# Substitutions in a minibinder against a STAS domain-containing protein

The target was a STAS domain-containing protein from Pseudomonadota.

Target sequence: MLVLPATVGISDARDVLRLLKQALVREPADQLVIDAGGLHDFDSSVLAVLLECRRLAQASGRSFAMRSPPSRLSQLARLHGVQELLGLNGEPAASVAPA

Starting binder: SKQAMLFFMLYLKAKFLGGGEAAEEIKKEANEHSKGKLEKFKKSEEGKEIYEKYEKAKKDDKAMEEVLKEFNKLADEELSN

A model of the two together, with the target as the first chain:
Amino acid sequence: MLVLPATVGISDARDVLRLLKQALVREPADQLVIDAGGLHDFDSSVLAVLLECRRLAQASGRSFAMRSPPSRLSQLARLHGVQELLGLNGEPAASVAPA
Amino acid sequence: SKQAMLFFMLYLKAKFLGGGEAAEEIKKEANEHSKGKLEKFKKSEEGKEIYEKYEKAKKDDKAMEEVLKEFNKLADEELSN
Repeated sequence: MLVLPATVGISDARDVLRLLKQALVREPADQLVIDAGGLHDFDSSVLAVLLECRRLAQASGRSFAMRSPPSRLSQLARLHGVQELLGLNGEPAASVAPA
Repeated sequence: SKQAMLFFMLYLKAKFLGGGEAAEEIKKEANEHSKGKLEKFKKSEEGKEIYEKYEKAKKDDKAMEEVLKEFNKLADEELSN
């Protein structure tokens, strides 16, 4: 399981991605799990980081899953149309009821 | 559409951060899912303008950070509605 840092924005996204790539190589599991429970300061750059992690997991024959995503992360994913790609189809905590 | 615009901006961020392979795979999956709406947006005047900003900043990481901050600001404005 790989853990996202508390802050992921445009200025640190490359460094975060590099660290996640290194950890991915060291963790030969059948499923890549990204834990977002500690993530609290981010912009949509985090989606690009996650999509690259998903691509790398798939390239190595692994499934991809998220754990504990903040509701704002799920909302950003839906706004960009990538919620299904990232497995963020869940309901945001602060959203209106689904139709 | 706003989702197509935001997706295209995300595609460009992925291209910048991870190179062409990640962005092209993501684009292919999204186009199949959206029946080509992303490709249509890419060829629109809005899409060309966004791509031009990206290409002008490509050689300077600081300039690119400013362009991507602008993209992030647009996403934040849409999320706040």

Every structure and binding effect described here was predicted by computation rather than measured.

## 1. F16Y and E78Y

Following F16Y and E78Y, the binder was predicted to bind about as strongly as before. Its Tyr16 kept phenylalanine's packing and backbone hydrogen bond with target Arg14, and Tyr78 lay against target Leu79 as the glutamate had. Neither tyrosine found a new partner, and the starting design remained the incumbent.

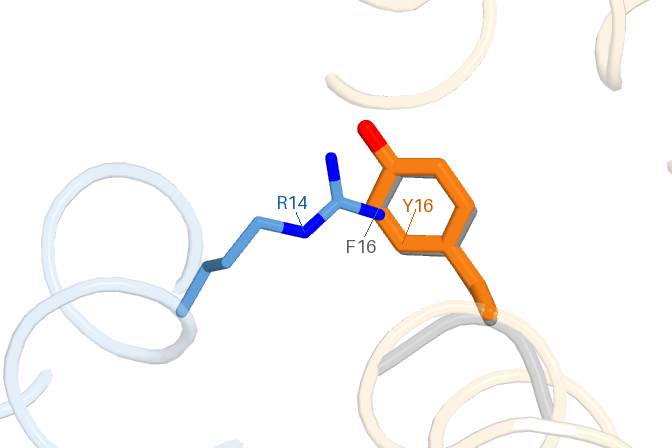
F16Y beside target Arg14, with the old side chain gray, the new one orange and target residues blue. These views use one predicted model apiece and draw its polar contacts as dashes; the description keeps to bonds found in a majority of the models.

## 2. E25L and A75M

The short version for E25L and A75M: likely worse binding. On binder helix 2, Leu25 still rested on target Arg55, while on helix 5, Met75 pressed against target His80, which alanine had only grazed. Binder Gln3 lost its contact with target Gly81, but other contacts formed, leaving no clear explanation.

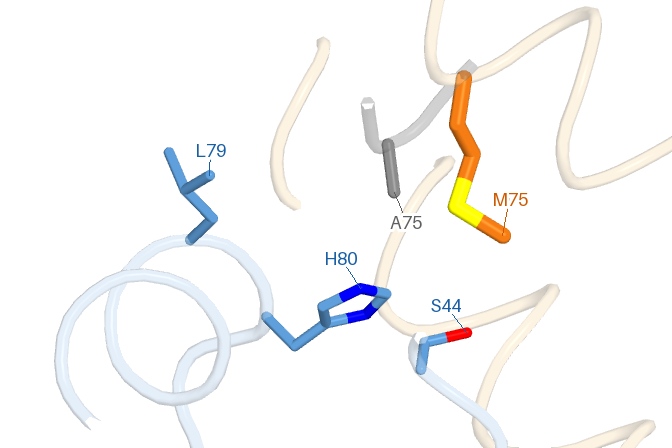
A75M near target Ser44, Leu79 and His80.

## 3. L10R and F16L

Carrying L10R and F16L, the candidate was predicted to be a far weaker binder than the incumbent. It could not be placed reliably on the target. On binder helix 1, Leu10 had sat among target Leu47, Ala48, Leu51, His80 and Val82, and Phe16 against target Arg14. Burying a charge in Leu10's largely nonpolar pocket was plausibly costly, though F16L may have contributed.

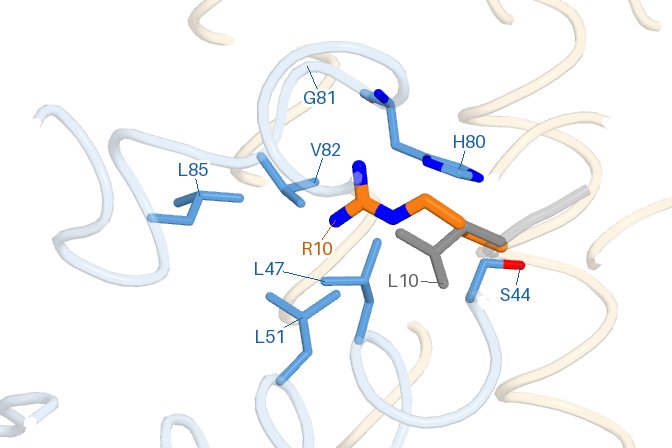
L10R laid onto the earlier pose, among target Leu47, Leu51, His80 and Val82.

## 4. L10A and L79V

Following L10A and L79V, modelled binding was much weaker, again without a trustworthy bound structure. Alanine would leave the pocket around binder position 10 underfilled, and valine might fall short of target Gln75 and Leu76, which binder Leu79 had reached from helix 5. Either loss could have mattered.

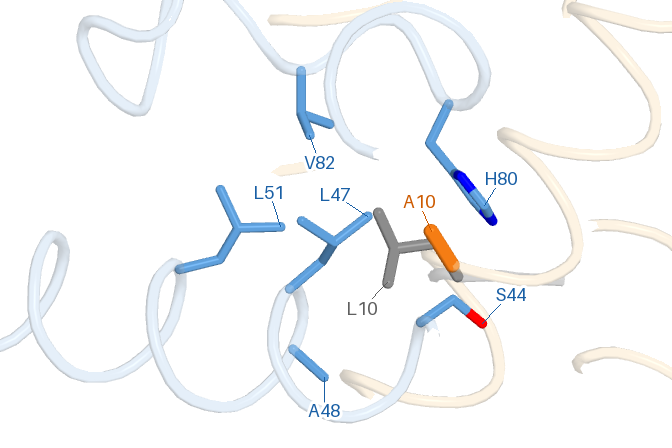
L10A among target Leu47, Ala48, Leu51, His80 and Val82.

## 5. E21Y and E29K

For E21Y and E29K, the prediction came down to worse binding. Both helix 2 glutamates had formed salt bridges, Glu21 with target Arg55 and Glu29 with target Arg54, and their replacements offered only packing. Binder Glu25 switched to Arg54, but removing acids and adding a lysine opposite two arginines probably spoiled the charge match.

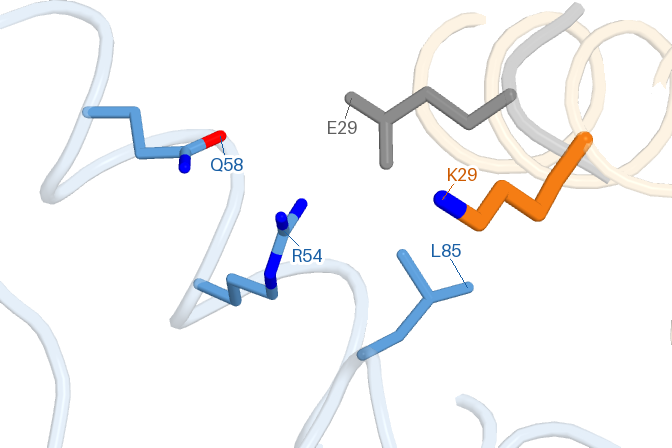
E29K beside target Arg54, Gln58 and Leu85.

## 6. Q3K

Carrying Q3K, the candidate was expected to bind more weakly than the incumbent. Gln3, early in binder helix 1, had hydrogen-bonded to the backbone of target Arg78 and touched Gly81; lysine hardly engaged either. Binder Glu65 also left target Ser11. A positive charge near Arg78 may have been unwelcome in this design.

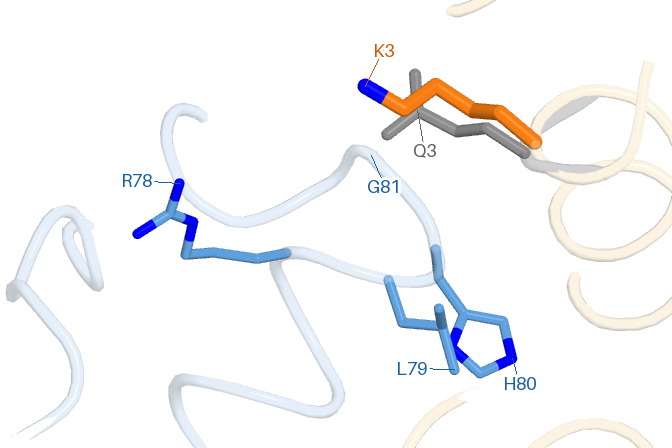
Q3K near target Arg78, Leu79, His80 and Gly81.

## 7. G18I

Following G18I, the binder was predicted to bind far more strongly. Gly18 on helix 1 had merely brushed target Glu52, whereas isoleucine packed against target Leu17, Ala48 and Glu52. Nearby, binder Lys13 and Leu17 gained contact with target Ser45, though some neighbouring packing was lost. The branched hydrocarbon apparently filled space that glycine had left empty. This candidate became the incumbent.

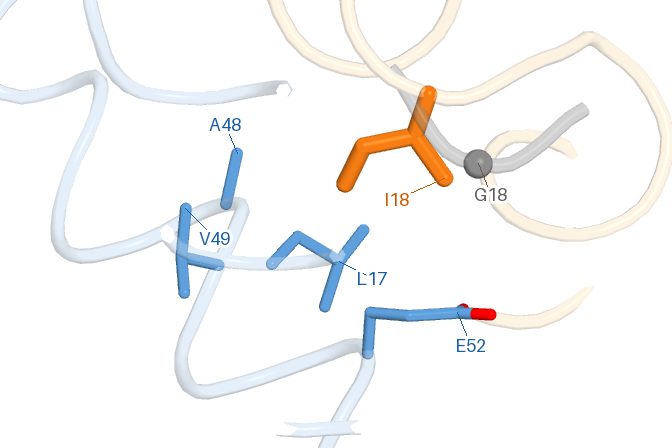
G18I among target Leu17, Ala48, Val49 and Glu52.

## 8. L6F and F16Y

The short version for L6F and F16Y: better predicted binding. Both helix 1 positions kept their target partners, Leu79 and His80 for Phe6, and Arg14 for Tyr16. A broader ring against histidine could have helped, and F16Y had appeared in a neutral pair earlier, but neither substitution was tested alone. Both were carried forward.

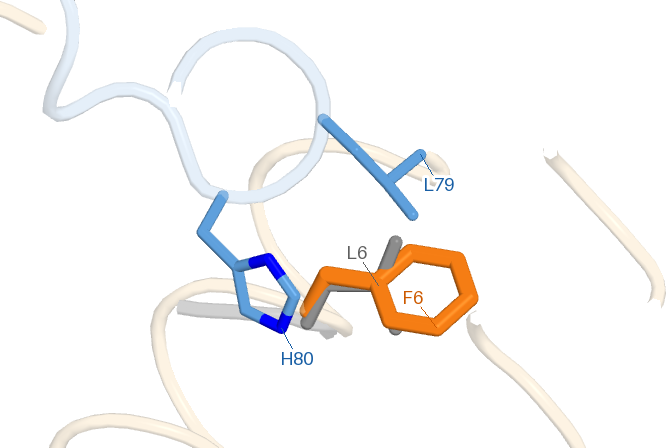
L6F beside target Leu79 and His80.

## 9. F7V and I18G

Carrying F7V and I18G, the candidate was computed to be a weaker binder than the incumbent. Val7 on helix 1 gave up phenylalanine's packing on target His80 and Val82, and Gly18 surrendered isoleucine's hold on target Leu17, Ala48 and Glu52. Binder Lys13 also lost its bonds to target Asp43 and Ser44. Thinner packing seemed the likeliest cause.

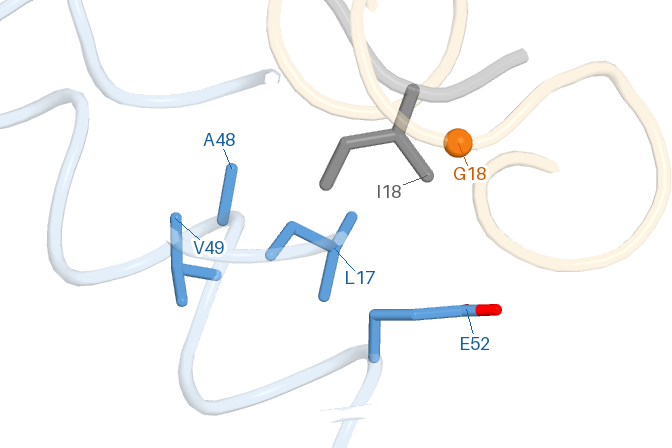
I18G near target Leu17, Ala48, Val49 and Glu52.

## 10. F7L and E29D

Following F7L and E29D, modelled binding was stronger. Binder Leu7 only skimmed target His80 and Val82, while Asp29 kept the salt bridge to target Arg54 but no longer touched Leu85. Binder Leu10 regained target Leu51, and binder Leu17 regained target Ala13, so the smaller side chains perhaps let their neighbours settle. Both substitutions joined the incumbent.

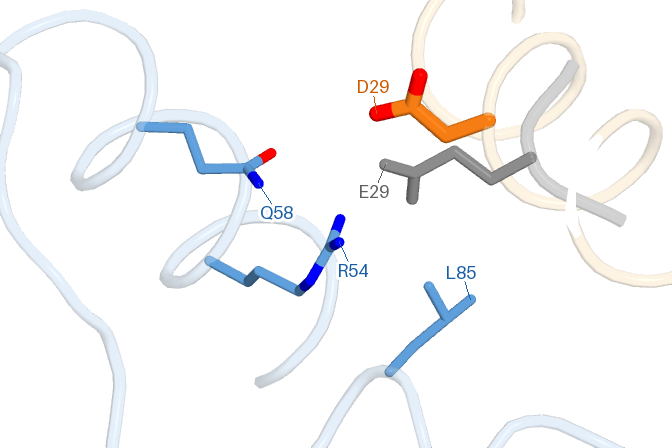
E29D beside target Arg54, Gln58 and Leu85.

## 11. L7D and N72R

For L7D and N72R, the forecast was far worse binding. Asp7 put a charge beside the nonpolar pocket, and binder Leu10 lost target Leu47 and Leu51. On binder helix 5, Arg72 exchanged asparagine's hydrogen bond to target Asp43 for a salt bridge to Asp41. That new pairing apparently could not offset the disturbed packing, whichever substitution caused it.

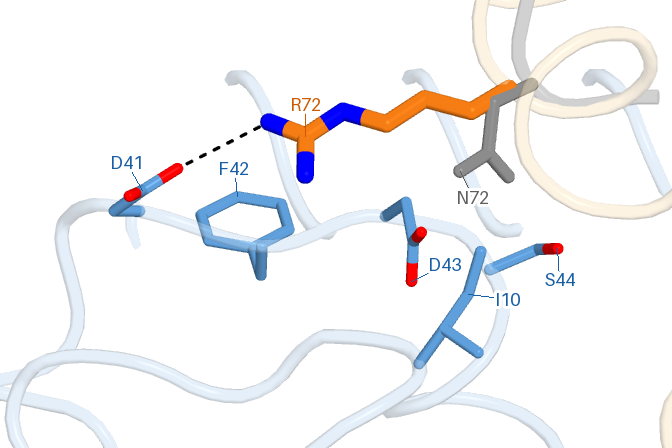
N72R near target Asp41, Asp43 and Ser44.

## 12. I18G and H33I

Carrying I18G and H33I, the candidate was predicted to bind far more weakly than the incumbent. Gly18 made no lasting target contact. On helix 2, Ile33 touched target Val82 and Leu85 but lacked histidine's hydrogen bond to Glu84. As in the other return to glycine, binder Lys13 lost its bonds to target Asp43 and Ser44, suggesting that Ile18 also steadied its neighbours.

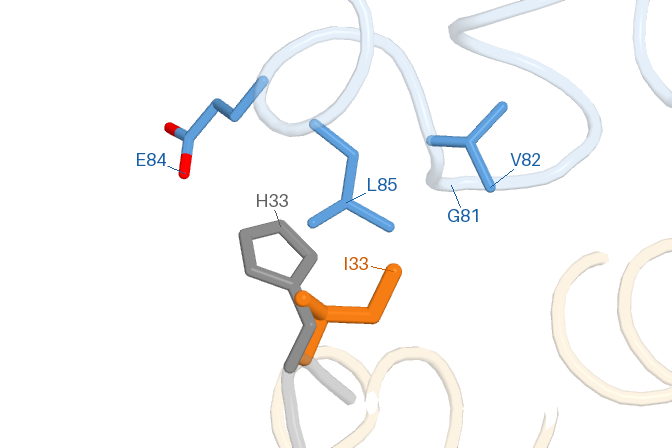
H33I near target Val82, Glu84 and Leu85.

## 13. Q3K and N72D

Following Q3K and N72D, predicted binding stayed about the same. Lys3 lost the hydrogen bond to target Arg78 but this time stayed against Gly81. Binder Asp72 sat near the like-charged target Asp43 yet hydrogen-bonded to Ser44, and binder Lys13 gained a bond to target Ser45. Gains and penalties may have cancelled; neither substitution was kept.

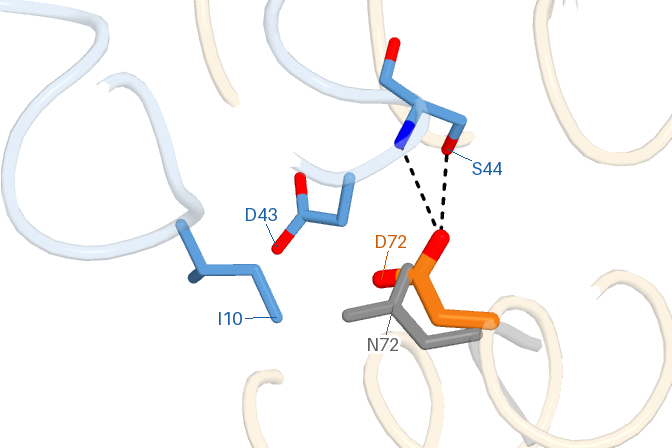
N72D beside target Ile10, Asp43 and Ser44.

## 14. Q3I

The short version for Q3I: likely no change in binding. Isoleucine made only glancing contact with target Arg78 through Gly81, losing glutamine's hydrogen bond, and binder His33 lost its bond to target Glu84. Neither bond seemed essential in this background. The incumbent kept Gln3.

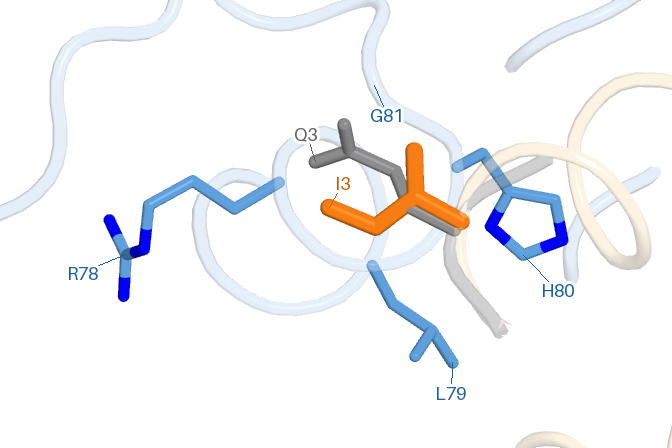
Q3I near target Arg78, Leu79, His80 and Gly81.

## 15. E65I

Carrying E65I, the candidate was expected to bind much like the incumbent, which stayed in place. Glutamate and isoleucine alike scarcely reached target Ile10 from helix 5, so this position was probably too peripheral for the difference to count.

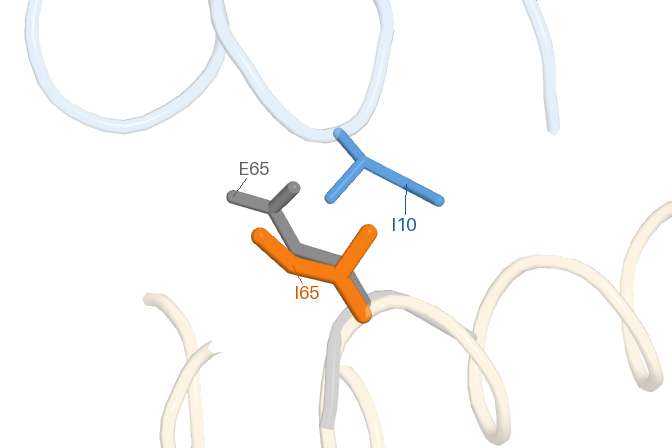
E65I near target Ile10.

## 16. L17F

Following L17F, the binder was modelled to bind about as strongly as before. On helix 1, Phe17 kept target Ala13 and Ser45 and added packing on Ile10 and Arg14. However, the backbone hydrogen bond to Arg14 disappeared and binder Ile18 lost target Ala48. This looked like an even trade, and leucine stayed.

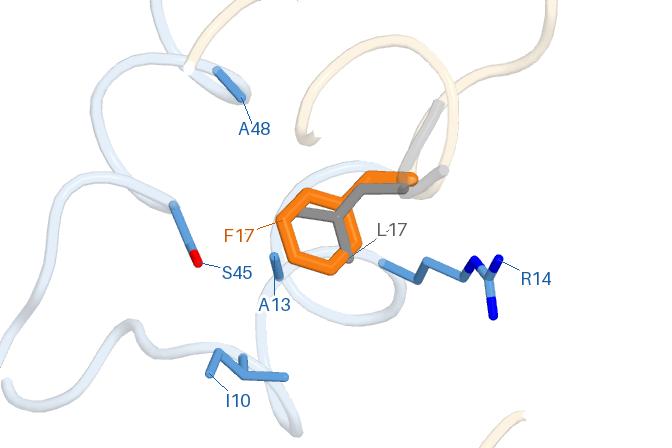
L17F among target Ile10, Ala13, Arg14 and Ser45.

## 17. L68P and A75L

For L68P and A75L, the prediction was much worse binding. Binder Leu75 gained packing on target Leu79, but Pro68 lost leucine's contact with target Ile10, and binder Asn72 came away from target Asp43. Proline cannot donate a backbone hydrogen bond and may have distorted helix 5, although crowding at position 75 was also possible.

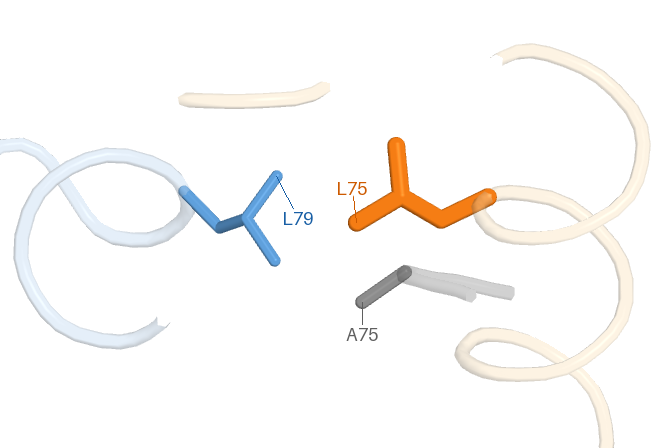
A75L beside target Leu79, with the old binder laid onto the new pose.

## 18. F6K and L17I

Carrying F6K and L17I, the candidate was predicted to be a weaker binder than the incumbent. Lys6 still lay against target Leu79 and His80, where a charge probably fitted less well than a ring. Ile17 packed on target Ala13, Arg14 and Ser45 without leucine's backbone hydrogen bond, and binder Lys13 lost its salt bridge to target Asp43.

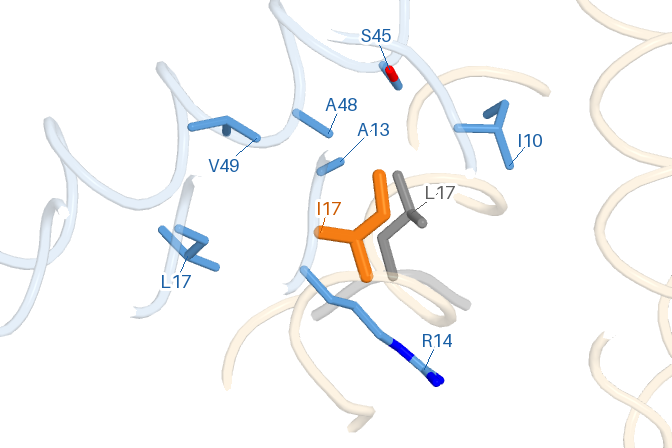
L17I among target Ala13, Arg14 and Ser45.

## 19. H33F and N72D

Following H33F and N72D, computed binding was weaker. Phe33 kept the packing on target Glu84 and Leu85 without histidine's hydrogen bond, and binder Asp72 again approached target Asp43. Binder Leu10 lost target Leu51, and binder Glu25 lost its salt bridge to target Arg55. A nonpolar ring may have suited Glu84 poorly, but neither substitution was isolated.

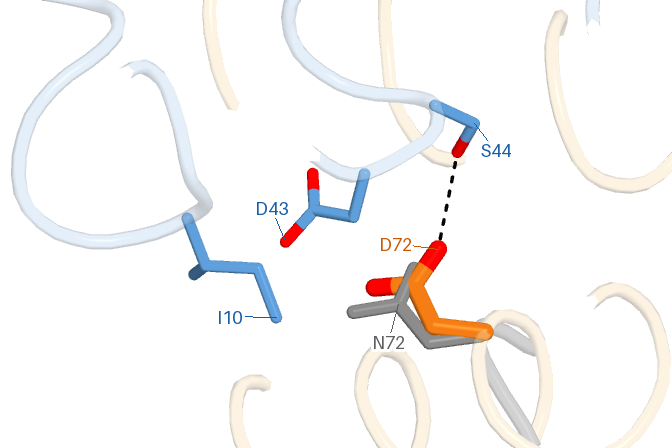
N72D near target Ile10, Asp43 and Ser44.

## What this target wants from a binder

The best design was candidate 10, which carried L6F, F7L, F16Y, G18I and E29D. It had a confidently modelled interface and was predicted to bind far better than the start.

Final binder: SKQAMFLFMLYLKAKYLIGGEAAEEIKKDANEHSKGKLEKFKKSEEGKEIYEKYEKAKKDDKAMEEVLKEFNKLADEELSN

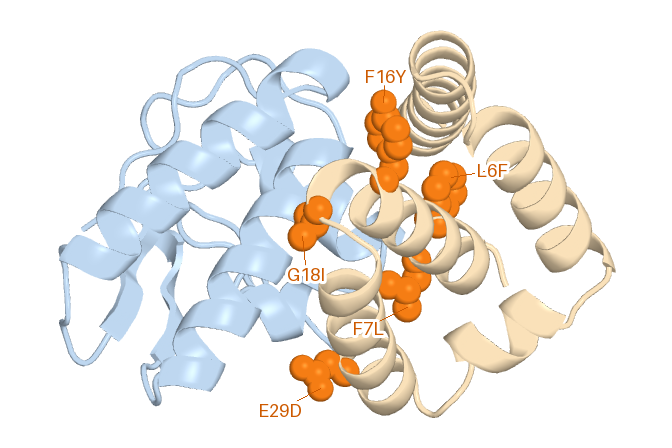
The final complex, with the target pale blue, the binder pale orange and side chains that differ from the start as orange spheres.

The predictions favored a hydrophobic face on binder helix 1: Leu10 in the pocket around target Leu47, Leu51 and Val82, Phe6 against target Leu79 and His80, and Ile18 over target Leu17 and Ala48. Only Ile18 showed a gain on its own. The favored design also had an aromatic residue at position 16 and leucines at 7 and 17, with further packing from binder Leu68 and Leu79 on helix 5.

Around that core, the predictions favored complementary polar groups: binder Glu25 and Asp29 facing target Arg55 and Arg54, binder His33 beside target Glu84, and binder Lys13 and Asn72 at target Asp43. Binder positions 3 and 65 tolerated isoleucine.

Mostly on the evidence of paired substitutions, the predictions argued against charges at binder positions 6, 7 and 10, small residues at 10 and 18, lysine at 29, nonpolar replacements at 33, bulk at 72 and 75, and proline within helix 5.